Target, an RNA polymerase sigma-70 region 2 domain-containing protein from an unclassified Mesorhizobium: MEVMLREQISIRQIAHTAADECCDVTDPRLIAALRFIARSYRAQSVEAADDLVELTLRTAIQEVDRQPQEISLFSWLSAIMARYRK

Starting antibody Fv: VH: EVQLVQSGAEVKKPGESLKISCKGSGYTDTFFFVGWVRQMPGKGLEWMGFIFLGNSITNYAPSFQGQVTISADKSISTAYLQWSSLKASDTAMYYCARIRVTDTATYLDSWGQGTLVTVSS VL: DIQMTQSPSSLSASVGDRVTITCRASQSISSWLAWYQQKPGKAPKLLIYAASSLHSGVPSRFSGSGSGTDFTLTISSLQPEDFATYYCQQTYMFPFTFGQGTKVEIK

Backbone model:
């Protein structure tokens, strides 16, 4: 409970930073979908999956200048996440 | 109302290839995830894996990894399940289902009618 | 993998009976549990999600309870259309495993 709450707060903080600097990731459906994909890459740990979501959003902020215009925001973010699947 | 329509029943011989389909309609969701479920004759439900139609990210249950291919064509809202070489033990009913994903829940809220695959000598 | 064990495997009941089916997870799944009904020759139908939330259009005689490892599906007054096989499914951790099923028969 406490660990999950702290990680959700951290993801919300990063999502707000990304919204200011990059892209609108405050949609809770998008965040839920990213968490779902991360769980498929980190099947044994919810904490590791949420860490992967945070890493993905931080990477997107750093790489916003290279965001492809021809694909959706979710497709771009999930491609970033896939780079860290291991 | 989300509807999933699967391709018709198949009768095949061992060694043959097969690709069955699951076409979705009645939705506008950006996040369309489709799961595949196997039911062998007289047996229970088995999770096979999922695909996100948007970019074809997939996940396989371990017992199905390397045994089938899950794919999609997002332009026609269709997911596929495919075998390169069928075995008699692949005889089963195959369902597709829409995976509903929220902050607090994941569940299969709409199911296709099923595709019966019969593999016999 | 998380194993889901249903009990009983089958039961016989009369119209009007209160029916209870249990599902046990091999580790905690919080409330990430769904219940499905399947009639012969038909696709499964969602009844309950998130352990206790009733899906749209499902009669209120169906209810779900539990969290952690022990979950229950209850039919408060069995109707003729409720004779079917019931499955639980955990959606906490991939692969999203199902229970073995509980067949509810008329008798």

The site spans a helical face of the target (Ala32, Ala33, Phe36, Ile37, Arg39, Ser40), the following loop and a second helix bearing Phe74. Numbering runs sequentially along each chain. Antibody residues are marked heavy or light, and all others are the target's. The template is the best design so far.

No antibody here has been made or assayed, so all structures and outcomes are predictions.

## Trial 1: Heavy 31 and 101

Heavy Phe31 lies against Arg29, Leu30, Ala33 and Phe74, and heavy Val101 against Ala32 and Phe36. What do heavy F31N and V101L do?

Prediction: The variant scores below the template. Leucine keeps valine's partners, but asparagine finds no stable contact. Losing hydrophobic cover at heavy 31 is the likelier cause, though neither change is isolated.

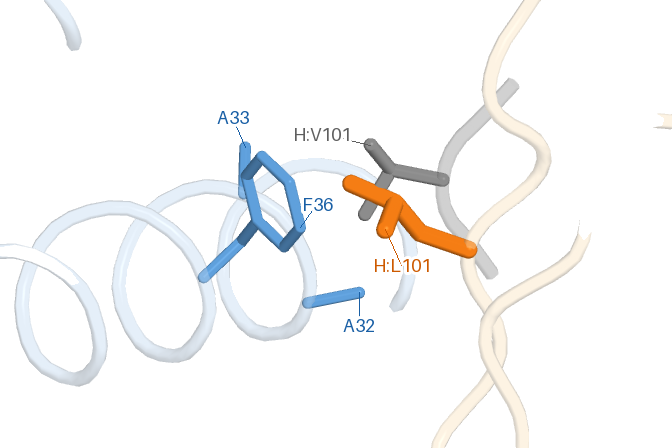
Heavy V101L beside target Ala32, Ala33 and Phe36, with the old side chain gray, the new orange and the target blue. Each close-up shows one of several predicted models, with close polar atoms joined by dashes; the description keeps to bonds found in a majority of the models.

## Trial 2: Heavy 106 and light 94

Heavy Thr106 touches Phe36, while light Phe94 meets Phe36, Arg39 and Ser40. How does heavy T106S fare with light F94M?

Prediction: The template stays, as predicted affinity hardly moves. Serine adds a hydrogen bond to Arg39. Methionine, large and nonpolar, keeps the ring's partners and gains a backbone hydrogen bond with Ala43. Opposing effects could be cancelling.

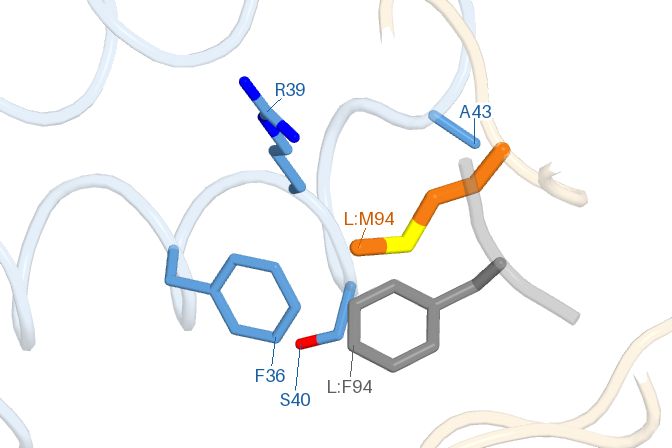
Light F94M with target Phe36, Arg39, Ser40 and Ala43.

## Trial 3: Heavy 50

Heavy Phe50 rests on Phe36, Ile37 and Ser40. What happens with heavy F50E?

Prediction: Predicted affinity falls sharply, and the complex cannot be modelled reliably. Burying a charge against this largely hydrophobic patch is probably costly.

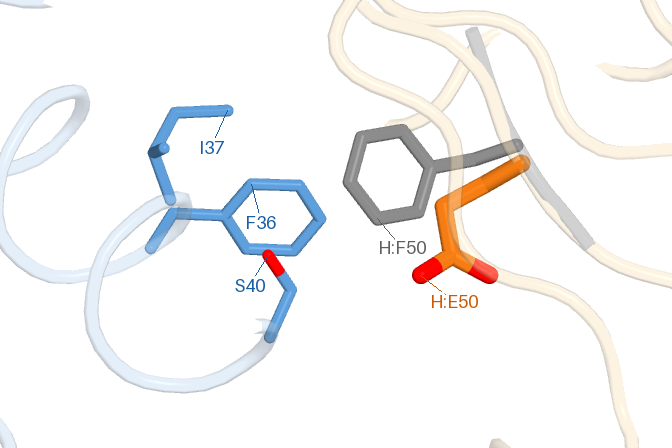
Heavy F50E overlaid on the template's pose, with target Phe36, Ile37 and Ser40.

## Trial 4: Heavy 52 and 55

Heavy Phe52 contacts Phe74, and heavy Asn55 hydrogen-bonds to Ser78. What follows from heavy F52L and N55F?

Prediction: Predicted affinity rises, making this the template. Leucine still meets Phe74, and the new ring covers Phe74 and Ser75. Nonpolar packing seems to outweigh the loss of the Ser78 bond and of another from heavy Asn59 to Ser40. The credit belongs to the pair.

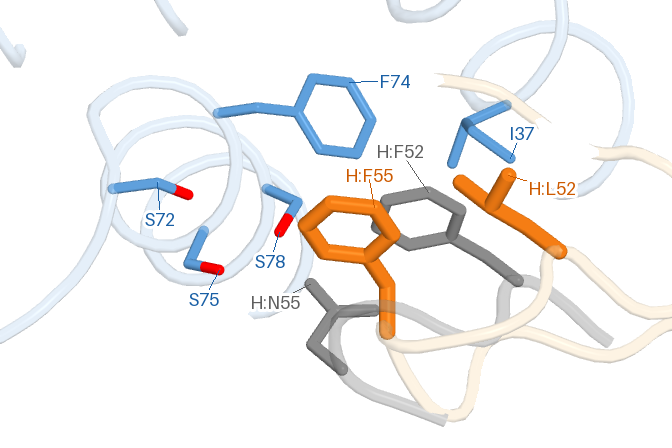
Heavy N55F and F52L near target Phe74, Ser75 and Ser78.

## Trial 5: Heavy 106

In this template, heavy Thr106 touches Phe36 and hydrogen-bonds to Arg39. Does heavy T106S matter alone?

Prediction: It scores above the template and is carried forward. Serine keeps both interactions, and the light Tyr92 backbone gains a hydrogen bond to Arg39. Removing a methyl group may let the arginine settle between the chains.

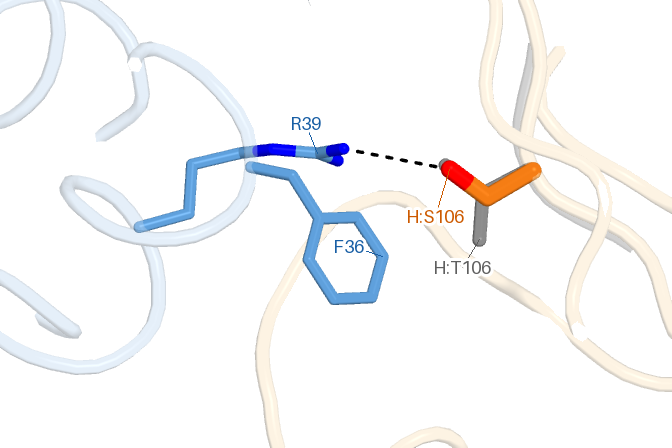
Heavy T106S with target Phe36 and Arg39.

## Trial 6: Heavy 31 and light 32

Heavy Phe31 spans Arg29, Leu30, Ala33 and Phe74, and light Trp32 lies against Arg39. What comes of heavy F31L with light W32F?

Prediction: The two designs score about level, so the template remains. Leucine reaches only Phe74, the smaller ring grazes Arg39, and heavy Ser106 loses its hydrogen bond. The contacts do not explain why this costs so little.

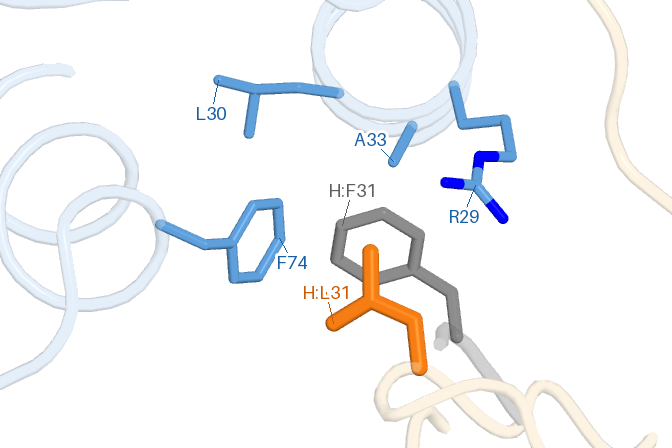
Heavy F31L with target Arg29, Leu30, Ala33 and Phe74.

## Trial 7: Heavy 31

Heavy Phe31 has those same partners. How does heavy F31I, with its branched side chain, compare?

Prediction: Predicted affinity holds steady, and the change is not kept. Isoleucine retains Ala33 and Phe74, while heavy Asp29 forms a salt bridge with Arg29 that may offset the reduced packing.

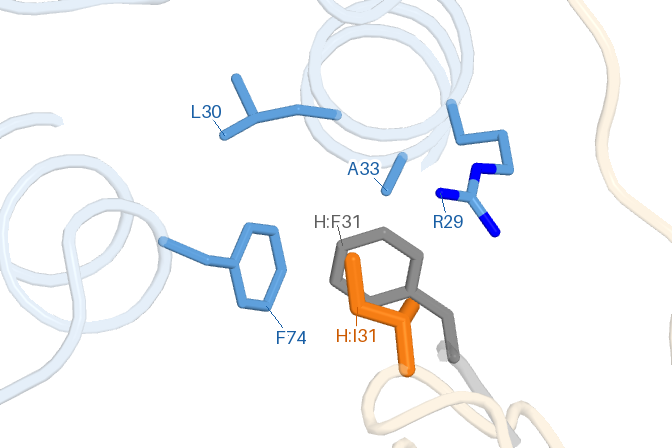
Heavy F31I with target Arg29, Leu30, Ala33 and Phe74.

## Trial 8: Heavy 30

Heavy Thr30 only brushes Arg29. What does heavy T30W bring?

Prediction: The score is essentially unchanged, as is the template. Tryptophan merely skims Phe74, so its bulk apparently buries little extra surface.

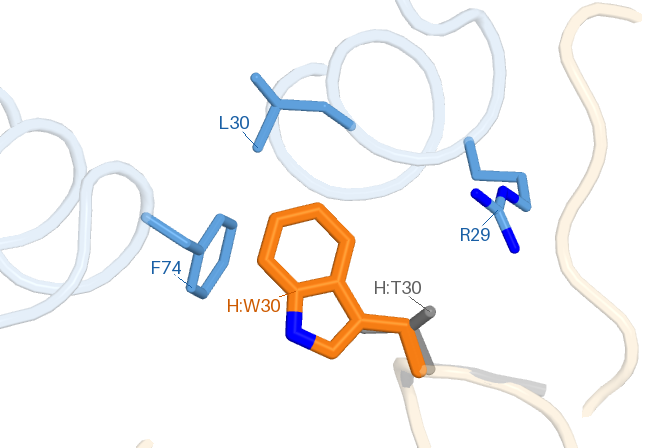
Heavy T30W near target Arg29, Leu30 and Phe74.

## Trial 9: Heavy 106 and light 94

Heavy Ser106 touches Phe36 and hydrogen-bonds to Arg39, and light Phe94 covers Phe36, Arg39 and Ser40. What about heavy S106A with light F94S?

Prediction: Predicted affinity falls. Alanine keeps Phe36 but has no hydroxyl for Arg39, and the new serine makes only faint contact with Arg39 and Ala43. Light Tyr92 also loses its bond to Arg39. Either change could be loosening this region.

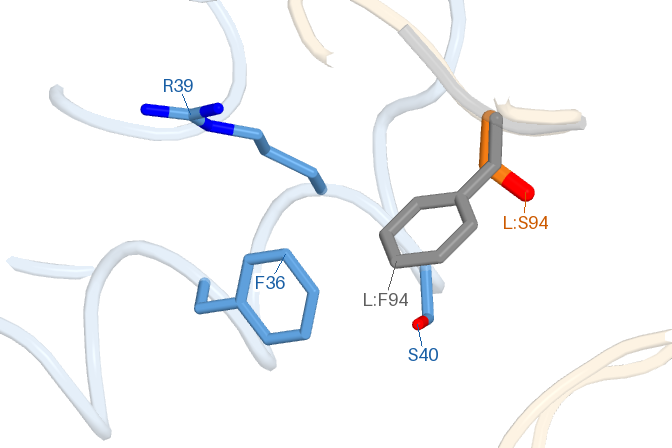
Light F94S with target Phe36, Arg39 and Ser40.

## Trial 10: Heavy 50

Heavy Phe50 still covers Phe36, Ile37 and Ser40. What is the effect of heavy F50I?

Prediction: This variant scores far below the template. Isoleucine reaches Phe36 alone. Together with the glutamate result, this suggests the position needs the ring's breadth as well as its hydrophobicity.

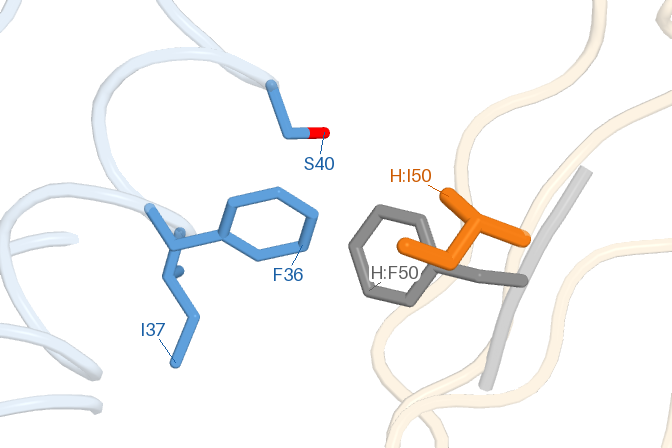
Heavy F50I with target Phe36, Ile37 and Ser40.

## Trial 11: Light 94

Light Phe94 sits against Phe36, Arg39 and Ser40. How does light F94T do on its own?

Prediction: The template scores above it. Threonine misses Phe36 and only grazes Arg39, Ser40 and Ala43. Despite new contacts elsewhere, heavy Phe50 leaves Ser40 and light Tyr92 loses its Arg39 bond. A short side chain probably cannot fill the space that phenylalanine or methionine occupies.

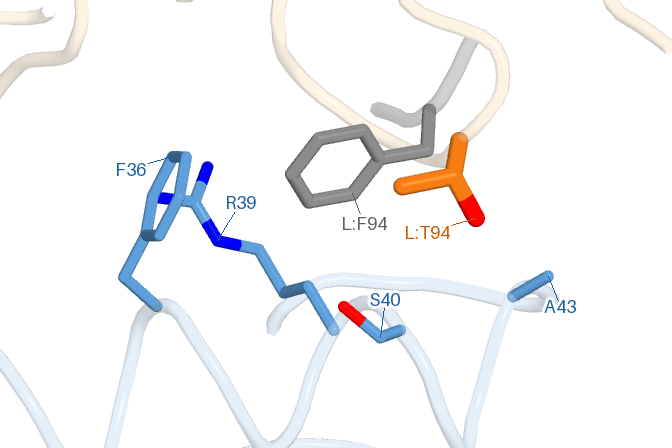
Light F94T with target Phe36, Arg39, Ser40 and Ala43.

## Trial 12: Heavy 59 and 101

Heavy Asn59 again hydrogen-bonds to the Ser40 backbone, and heavy Val101 contacts Ala32 and Phe36. Where do heavy N59S and V101F lead?

Prediction: There is a fall in predicted affinity. Serine loses the bond. Phenylalanine adds Ala33, but heavy Ser106 comes off Phe36. The shorter polar reach, crowding by the ring, or both may be responsible.

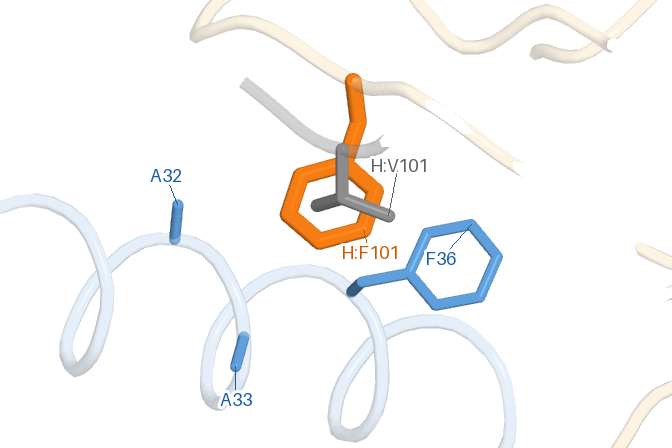
Heavy V101F with target Ala32, Ala33 and Phe36.

## Trial 13: Heavy 30 and light 93

Heavy Thr30 has only light contact with Arg29, and light Met93 now touches Gln44. What do heavy T30P and light M93L achieve?

Prediction: The pair scores above the template and replaces it. Proline nestles against Cys22 and Arg29, perhaps also stiffening its loop. Leucine shifts to Ser45 and Val46, the latter a suitable nonpolar partner. Their contributions cannot be separated.

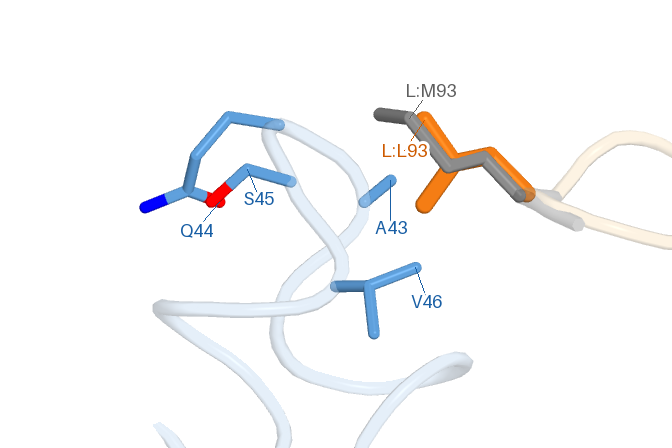
Light M93L with target Ala43, Gln44, Ser45 and Val46.

## Trial 14: Heavy 52 and 59

Heavy Leu52 presses on Phe74, while heavy Asn59 bonds to the Ser40 backbone. How do heavy L52P and N59S fare?

Prediction: Predicted affinity falls steeply. Proline leaves Phe74 and just brushes Ile37, and serine again loses the bond. Heavy Phe33 picks up Phe74, apparently without compensating. Proline may also distort the loop.

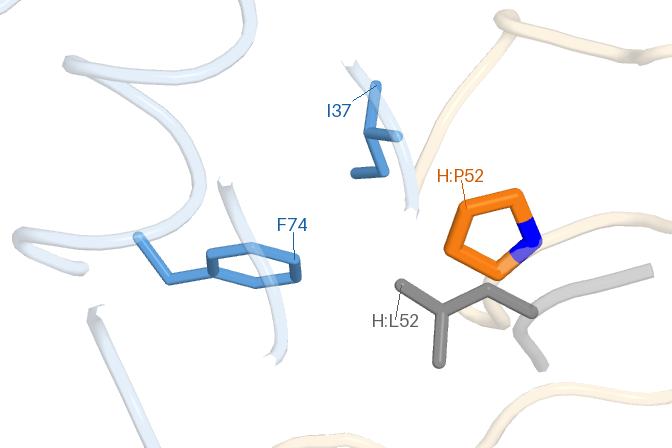
Heavy L52P with target Ile37 and Phe74.

## Trial 15: Heavy 31 and 52

Heavy Phe31 now reaches Cys23 besides its earlier partners, and heavy Leu52 contacts Phe74. What results from heavy F31Y and L52F?

Prediction: The design scores below the template. Tyrosine hydrogen-bonds to Asp27 but loses Cys23, and heavy Pro30 leaves Arg29. The restored ring meets Phe74, while heavy Phe55 slides from Phe74 toward Ser78 and Ala79. The larger side chains may be displacing their neighbors.

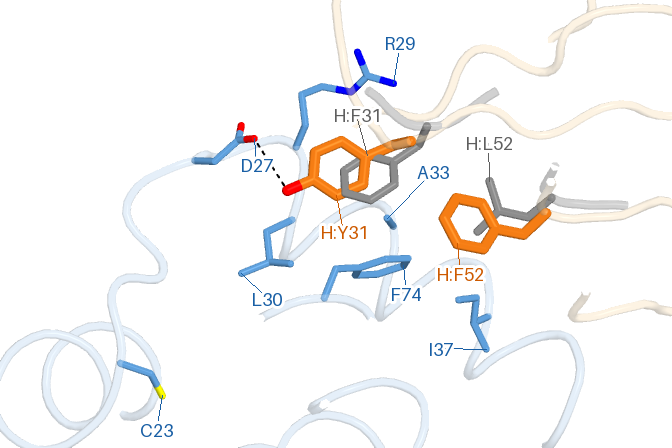
Heavy F31Y and L52F with target Cys23, Asp27, Arg29 and Phe74.

## Trial 16: Heavy 33 and light 94

Heavy Phe33 contacts Ala33, Phe36 and Ile37, and light Phe94 contacts Phe36, Arg39 and Ser40. What happens with heavy F33Y and light F94V?

Prediction: A large fall in predicted affinity follows. Tyrosine loses Ile37, valine keeps only Ser40, and light Thr91 loses its backbone bond to Arg39. Valine fits the pattern of short residues at light 94, though the added hydroxyl may also be unwelcome.

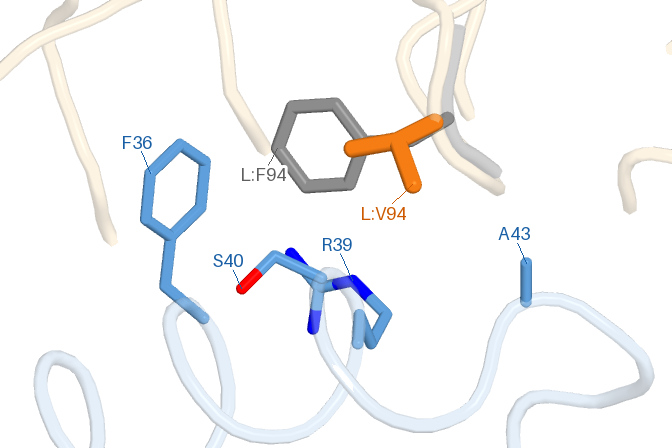
Light F94V with target Phe36, Arg39, Ser40 and Ala43.

## What the target wants

The best design comes from trial 13 and carries heavy T30P, F52L, N55F and T106S with light M93L. It scores far above the start, with a confidently modelled interface.

Final sequence: VH: EVQLVQSGAEVKKPGESLKISCKGSGYTDPFFFVGWVRQMPGKGLEWMGFILLGFSITNYAPSFQGQVTISADKSISTAYLQWSSLKASDTAMYYCARIRVTDTASYLDSWGQGTLVTVSS VL: DIQMTQSPSSLSASVGDRVTITCRASQSISSWLAWYQQKPGKAPKLLIYAASSLHSGVPSRFSGSGSGTDFTLTISSLQPEDFATYYCQQTYLFPFTFGQGTKVEIK

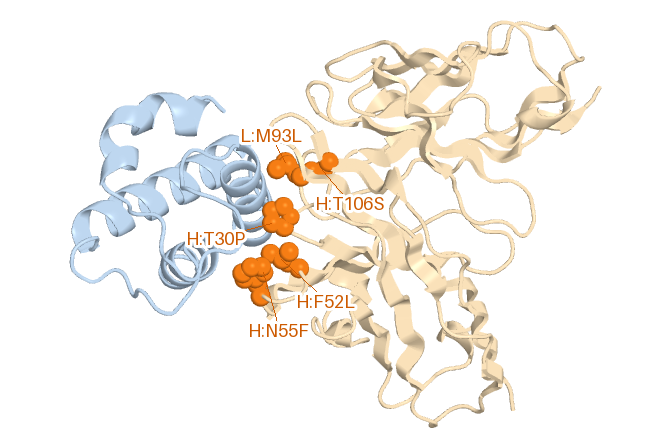
The final complex, with the target pale blue, the antibody pale orange and side chains differing from the start as orange spheres.

The predictions favor broad nonpolar cover of Phe36 and Ile37. Heavy 50 does best with phenylalanine, supported by heavy Phe33, and light 94 needs a large hydrophobic side chain. Around Phe74, they favor heavy Leu52 paired with Phe55, while heavy 31 accepts phenylalanine, isoleucine or leucine. Heavy Pro30 and light Leu93 together extend the edges.

The favored polar contacts join Arg39 to heavy Ser106 and the backbones of light Thr91 and Tyr92, and Ser40 to heavy Asn59.

The predictions argue against charge or a smaller side chain at heavy 50, and against short residues at light 94. With less certainty, since they appear only in pairs, they also disfavor polar groups at heavy 31 and 33, proline at heavy 52, serine at heavy 59 and extra bulk at heavy 101.